Nanobody variants against DSBA oxidoreductase

Target, bacterial DSBA oxidoreductase: MITTATGELSLPVSDRDHIRGPKNAPVTLVEYSDYECPYCGRAHFIVKELQQLTGDLMRFVYRHFPLTSVHPHAEQAAEAAEAAGAQGKFWEMHNHLLEHQQALDRKHLIEYAANLGLDVPRFSHELAEHAHVARIREDLLSGIQSGVNGTPTFFINGVRHDGSYDLRSLLAAIQNAAES

Starting nanobody, numbered sequentially along the chain: QVQLVETGGGLVQPGGSLRLSCTASGFTVSSLSMNWVRQAPGKGLEWLSGISAGSGTTTYADSVKGRFTISRDNAKNTLYLQMNSLQPDDTAVYFCAKEPDVVFDNGGSLSMEDAWGQGTQVTVSS

All structures and binding effects here are model predictions, and experiments might show something different.

1. N35S/T59S shortened two binder residues: N35 in CDR1, which hydrogen-bonded to target R137, and T59 in CDR2, which lay against target H130. Predicted affinity was compromised, and the starting design stayed. No reliable pose emerged, though serine may have been too short to preserve those contacts.

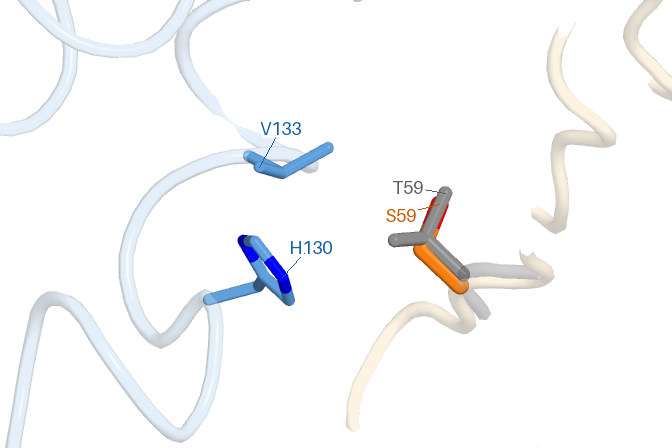
T59S near target H130 and V133, with the old side chain gray, the new one orange and target residues blue. These views use one predicted model apiece and draw its polar contacts as dashes; the description keeps to bonds found in a majority of the models.

2. T59S/P100D altered the same H130 contact along with CDR3 residue P100, which rested on target I144. With these swaps in the sequence, predicted affinity was far lower. The binder could not be placed confidently; putting a charge beside a hydrophobic side chain was a plausible cost.

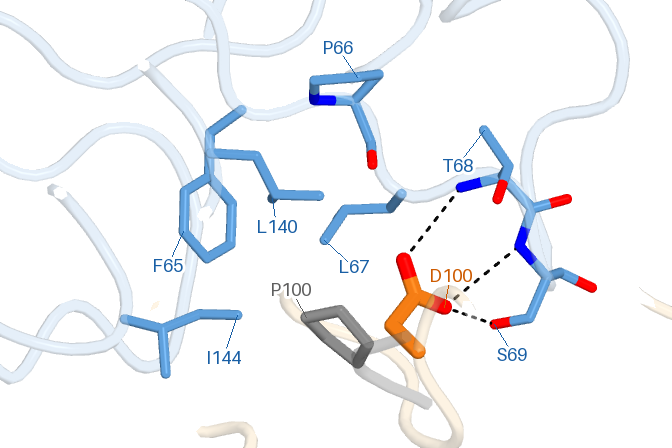
P100D among target F65, L140 and I144.

3. G108A/M112L changed two CDR3 residues whose backbones bonded to target Y165 and N149, respectively; M112 also touched target F65 and G150. The modelled complex was about as tight as before, so the start was retained. A108 made only glancing contacts and L112 met target I144, while new packing by binder L45 and F104 may have offset the lost bonds.

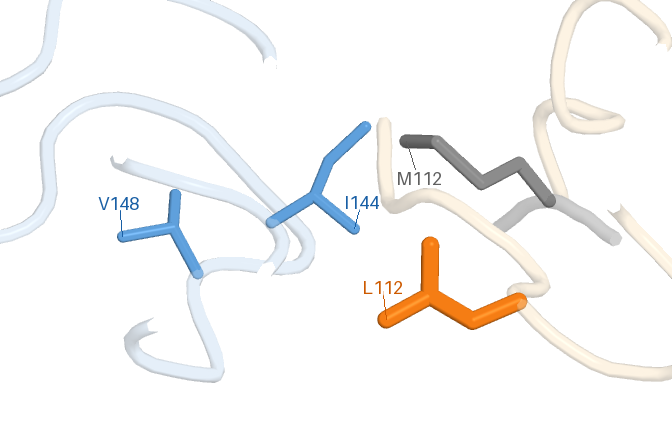
M112L near target I144 and V148, with the old binder overlaid on the new pose.

4. D105W/D114I replaced CDR3 aspartates that grazed target Y39 and I144, respectively. Predicted binding improved, making this candidate the best design so far. W105 packed against Y39 and hydrogen-bonded to it, and I114 settled on I144. Either closer contact could have supplied the gain.

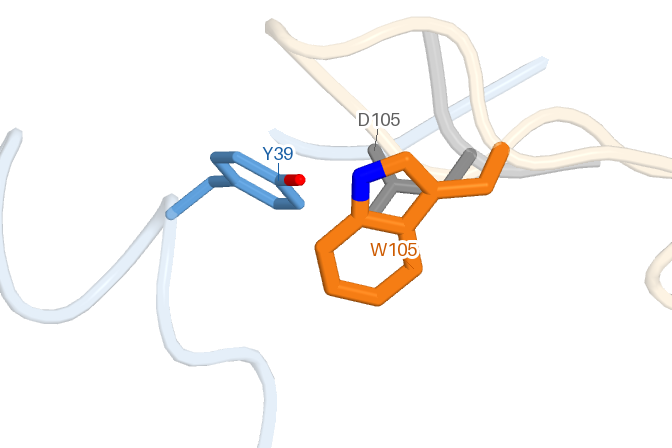
D105W beside target Y39.

5. In N106D/M112V, binder N106 had no lasting contact, while M112 lay against target F65, L67, V148 and N149. Predicted affinity improved, and both swaps were carried forward. V112 touched target L67, N149 and G150 and kept the backbone bond to N149; D106 found no stable partner. Valine may have suited the backbone pairing, but neither swap was tested alone.

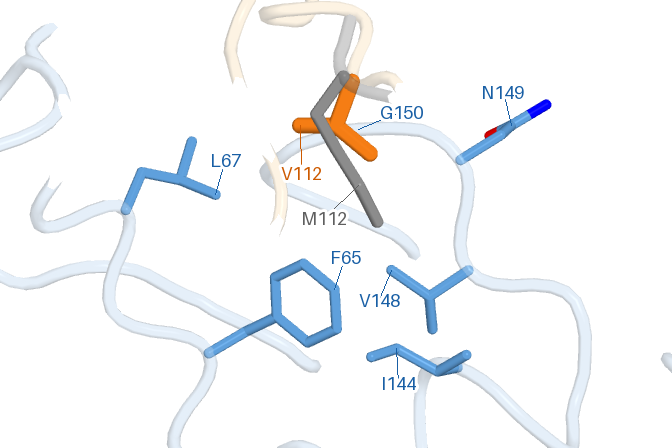
M112V among target F65, L67, N149 and G150.

6. T59L/V112Y enlarged the binder side chains facing target H130 and the L67/N149/G150 patch. Expected affinity was essentially unchanged, and neither swap was kept. L59 still met H130, while Y112 also reached target F65 and I144 and bonded to the V148 backbone. There was apparently room for a ring, without a net benefit in this pair.

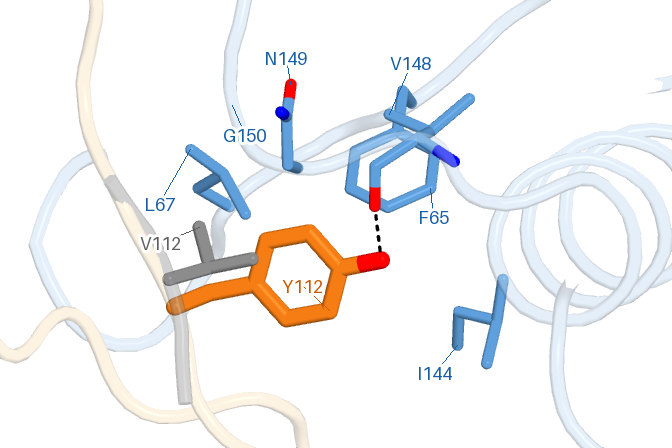
V112Y among target F65, I144 and V148.

7. L110E/I114D made two CDR3 residues acidic: L110, which lay against target C37, Y39 and L67, and I114, which touched target I144. The complex was predicted to be looser than with the best design so far, and the candidate was dropped. Both residues kept their packing, and E110 added a hydrogen bond to target H71. The cost of shielding charge from water probably outweighed that bond.

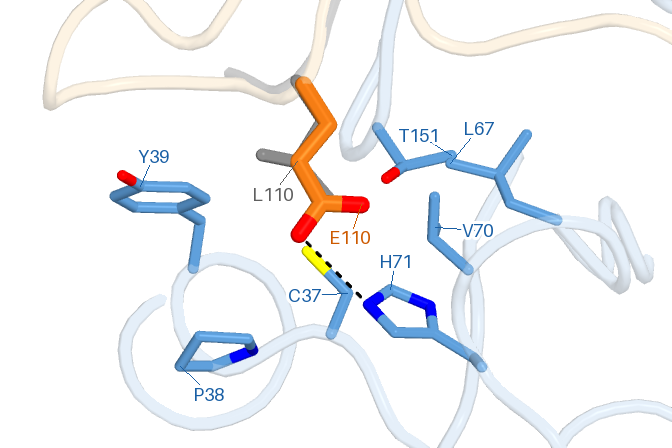
L110E among target C37, Y39, L67 and H71.

8. W105D/L110I removed the ring resting on target Y39 and reshaped the side chain against target C37, Y39 and L67. Modelled binding improved, and this became the best design so far. D105 touched and hydrogen-bonded to Y39, while I110 kept leucine's contacts, including the backbone bond to target T151. Isoleucine may have fitted better, or aspartate may have been the better partner for tyrosine.

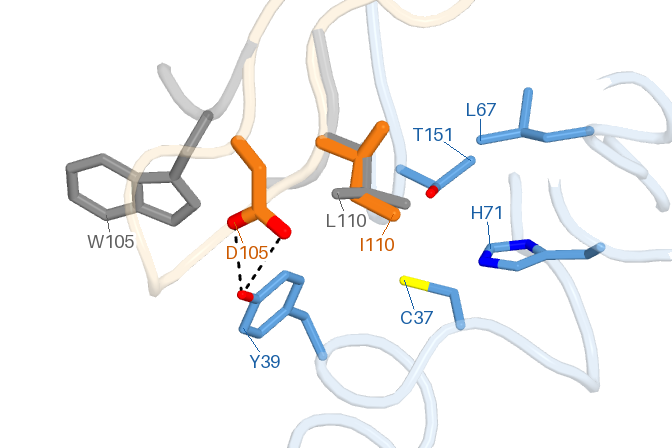
L110I and W105D near target C37, Y39, L67 and T151.

9. P100Y/G108Y replaced a proline that touched target F65 and L140 and a glycine whose backbone bonded to target Y165. Predicted affinity was severely compromised, and the pair was discarded. No dependable pose was available, but two bulky rings could have distorted a loop shaped by proline and glycine.

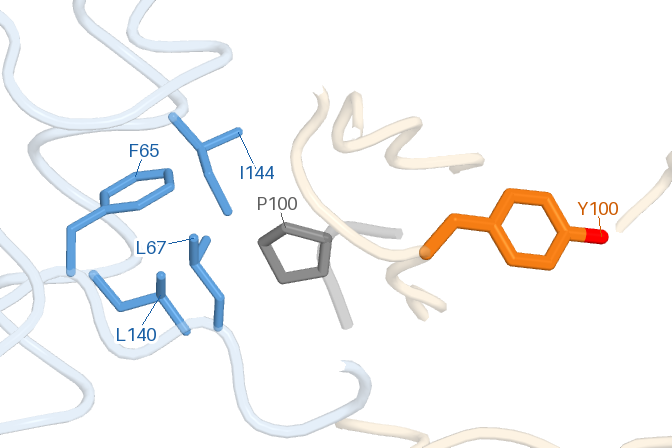
P100Y among target F65, L67, L140 and I144.

10. T59Y/I110L changed binder T59, against target H130 and V133, and binder I110, against target C37, Y39 and L67. Computed affinity was lower, so neither swap stayed. Y59 additionally reached target R137, but L110 lost its packing and its bond to target T151, and binder D105 left Y39. The CDR3 losses likely dominated, although leucine had held this site in earlier designs.

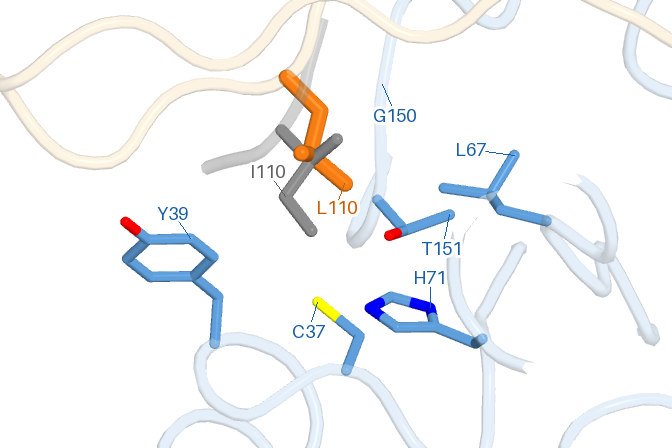
I110L near target C37, Y39, L67 and T151.

11. S33A/I110S altered CDR1 residue S33, which skimmed target T68, and again removed the isoleucine from target C37, Y39 and L67. The modelled complex was looser and was set aside. A33 had no persistent contact, and S110 bonded to the target T151 backbone without packing. A polar bond seemed a poor replacement for hydrophobic bulk.

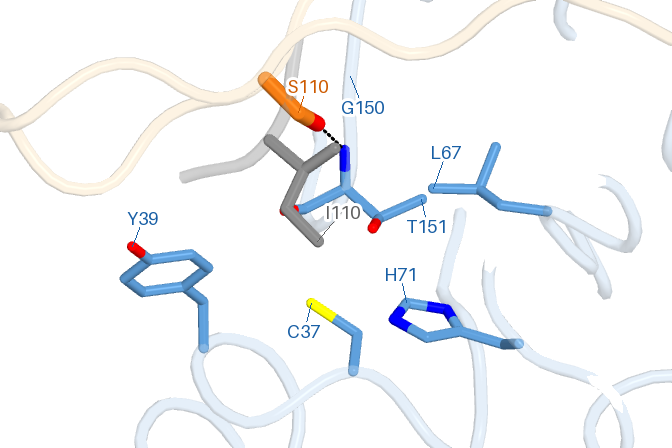
I110S near target Y39, L67 and T151.

12. V102E/I110G put a charge where binder V102 met target V70 and deleted the side chain facing target C37, Y39 and L67. Predicted binding weakened sharply, and the swaps were dropped. E102 touched L67 and V70, but G110 only brushed target N149, and binder E99 lost its bond to target T68. Losing the isoleucine anchor probably loosened the loop, perhaps compounded by the charge.

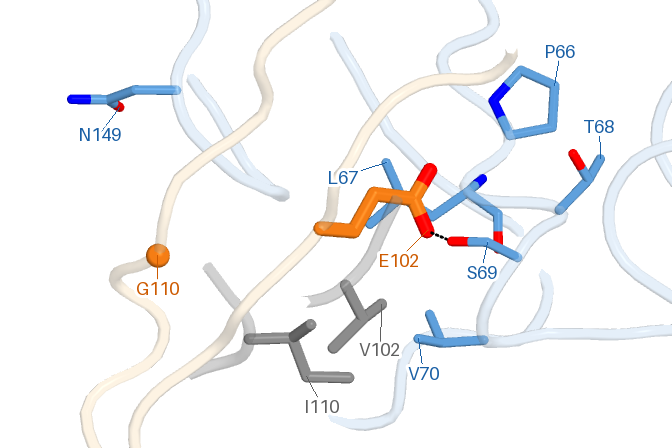
I110G and V102E near target L67, V70 and N149, with the old binder overlaid on the new pose.

13. G107D/V112M replaced a glycine whose backbone bonded to target R42 and a valine against target L67 and N149. Expected affinity was compromised, leaving candidate 8 in place. D107 held no regular contact, M112 met target F65 and N149, and binder P100 lost its packing on target F65 and L140. Reduced backbone freedom at 107 or displacement of P100 could have been responsible.

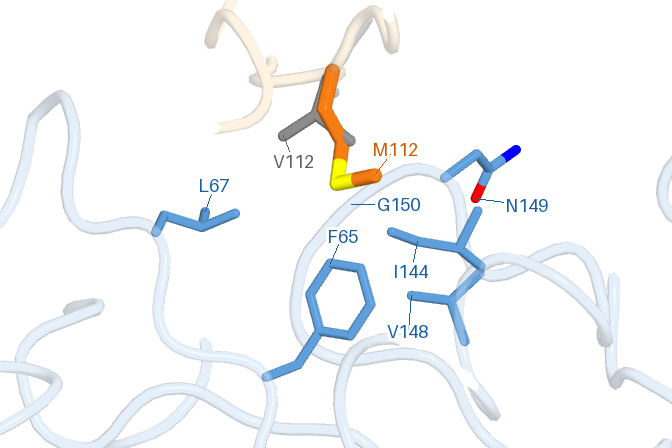
V112M among target F65, L67 and N149.

14. S33L/I114D changed the serine grazing target T68 and the isoleucine resting on target I144. Once both were in the sequence, predicted affinity was higher, and this became the best design so far. L33 packed against target R137, D114 disengaged, and the pose shifted. Binder G107 now paired with the target T151 backbone, and binder I110 with that of target N149. Leucine against arginine's aliphatic stem may have helped, as may the reseated loop.

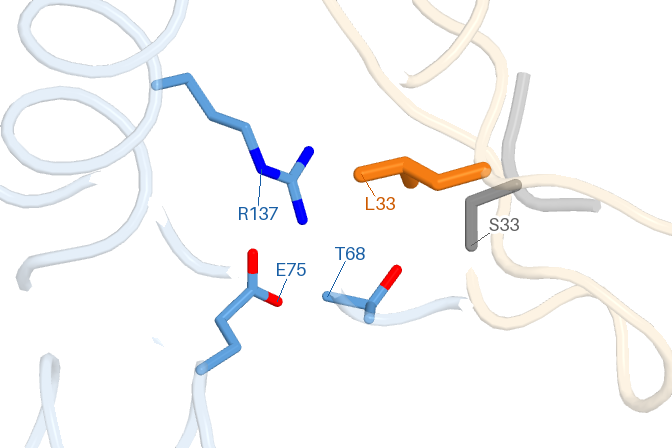
S33L near target T68, E75 and R137.

15. V102N/I110T made two binder residues polar: V102, against target L67 and V70, and I110, now against target F65, L67 and V148 through G150. The complex was predicted to be far looser and was not kept. The pose moved, both new residues hydrogen-bonded to target N149, and binder G107 lost its backbone pairing with target T151. The new bonds apparently could not repay the lost hydrophobic packing.

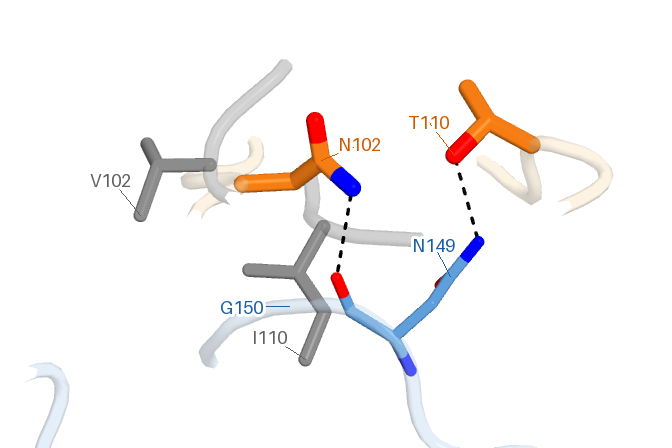
I110T and V102N near target N149 and G150, with the old binder overlaid on the new pose.

16. D106R/G107P replaced an aspartate now bonded to target H71 and the glycine paired with target T151. Computed binding weakened greatly, and the candidate was discarded. Neither new residue maintained a contact. Proline lacks a backbone NH and restricts the chain, while arginine reverses the charge, so either could have disrupted this segment.

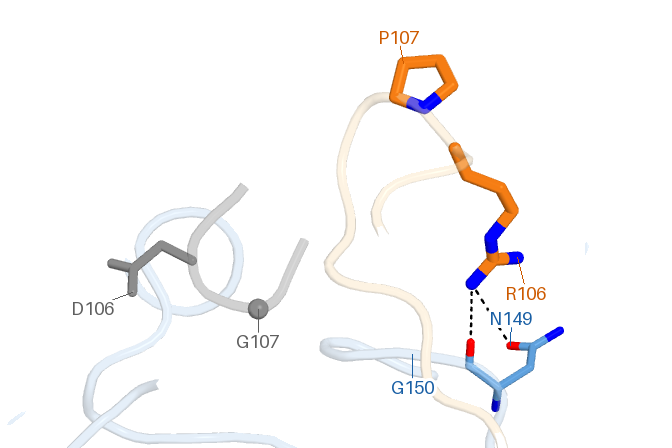
D106R and G107P near target N149 and G150, with the old binder overlaid on the new pose.

17. L33V/G107L shortened the leucine on target R137 and added a side chain to the glycine bonded to target T151. Predicted affinity was badly compromised, and neither swap was retained. V33 scarcely reached R137, and L107 met target Y165 without bonding to T151. The backbone pairing probably needed glycine's small size, though lost reach at 33 may also have counted.

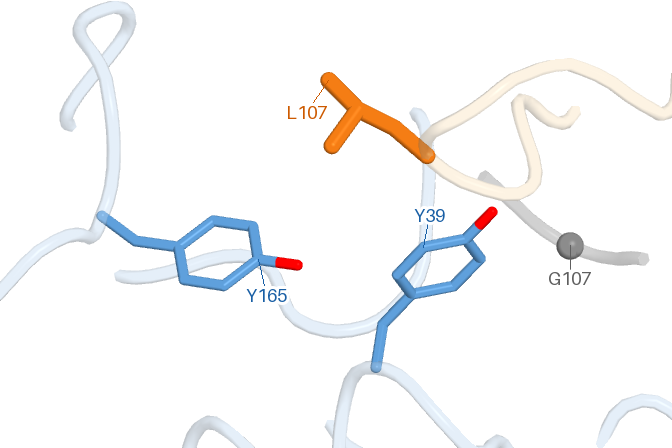
G107L near target Y39 and Y165, with the old binder overlaid on the new pose.

18. L33S/I110P replaced the leucine on target R137 and the isoleucine in the target F65/L67/V148 patch. Expected affinity was far lower, and the pair was rejected. S33 lost steady contact, P110 merely grazed target Y39 and N149, and the backbone pairings with target N149 and T151 disappeared. Proline's rigidity and missing NH were likely contributors.

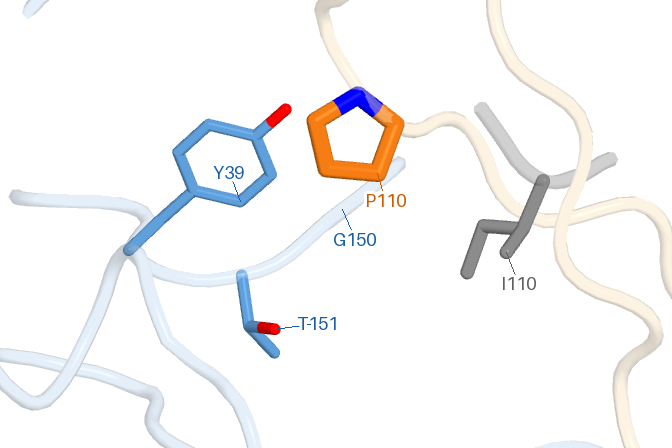
I110P near target Y39, G150 and T151, with the old binder overlaid on the new pose.

Candidate 14 was the best overall. It differed from the start by S33L/N106D/L110I/M112V, had a confidently modelled interface and was predicted to bind far better.

Final sequence: QVQLVETGGGLVQPGGSLRLSCTASGFTVSSLLMNWVRQAPGKGLEWLSGISAGSGTTTYADSVKGRFTISRDNAKNTLYLQMNSLQPDDTAVYFCAKEPDVVFDDGGSISVEDAWGQGTQVTVSS

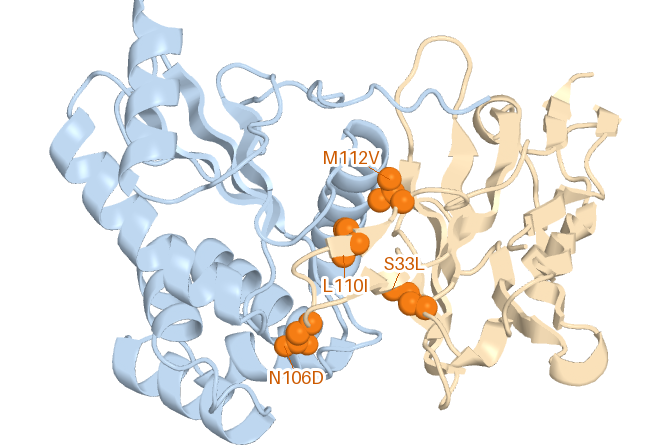
The final complex, with the target pale blue, the binder pale orange and side chains that differ from the start as orange spheres.

The predictions favored a CDR3 that combined hydrophobic packing with backbone hydrogen bonds. At its center, binder I110 covered target F65, L67 and V148 and paired with N149, while binder G107 paired with target T151. Binder P100, V102 and V112 added nonpolar contacts around target F65, V70 and I144, with position 112 appearing fairly tolerant of size. Acidic binder residues E99, D105 and D106 hydrogen-bonded to target T68, Y39 and H71, respectively.

Outside CDR3, the favored binder placed L33 and N35 against target R137, and T59 against target H130 and V133. Its hydrophobic framework residues V37, L45, W47 and W116, never varied, covered the target's helical surface from V133 to Q145.

Because swaps came in pairs, individual preferences remained inferences. The predictions argued against polar residues, glycine or proline at binder position 110, polar residues at 102, arginine at 106, and replacing P100 or G107. They also disfavored trading hydrophobic packing for extra side-chain hydrogen bonds.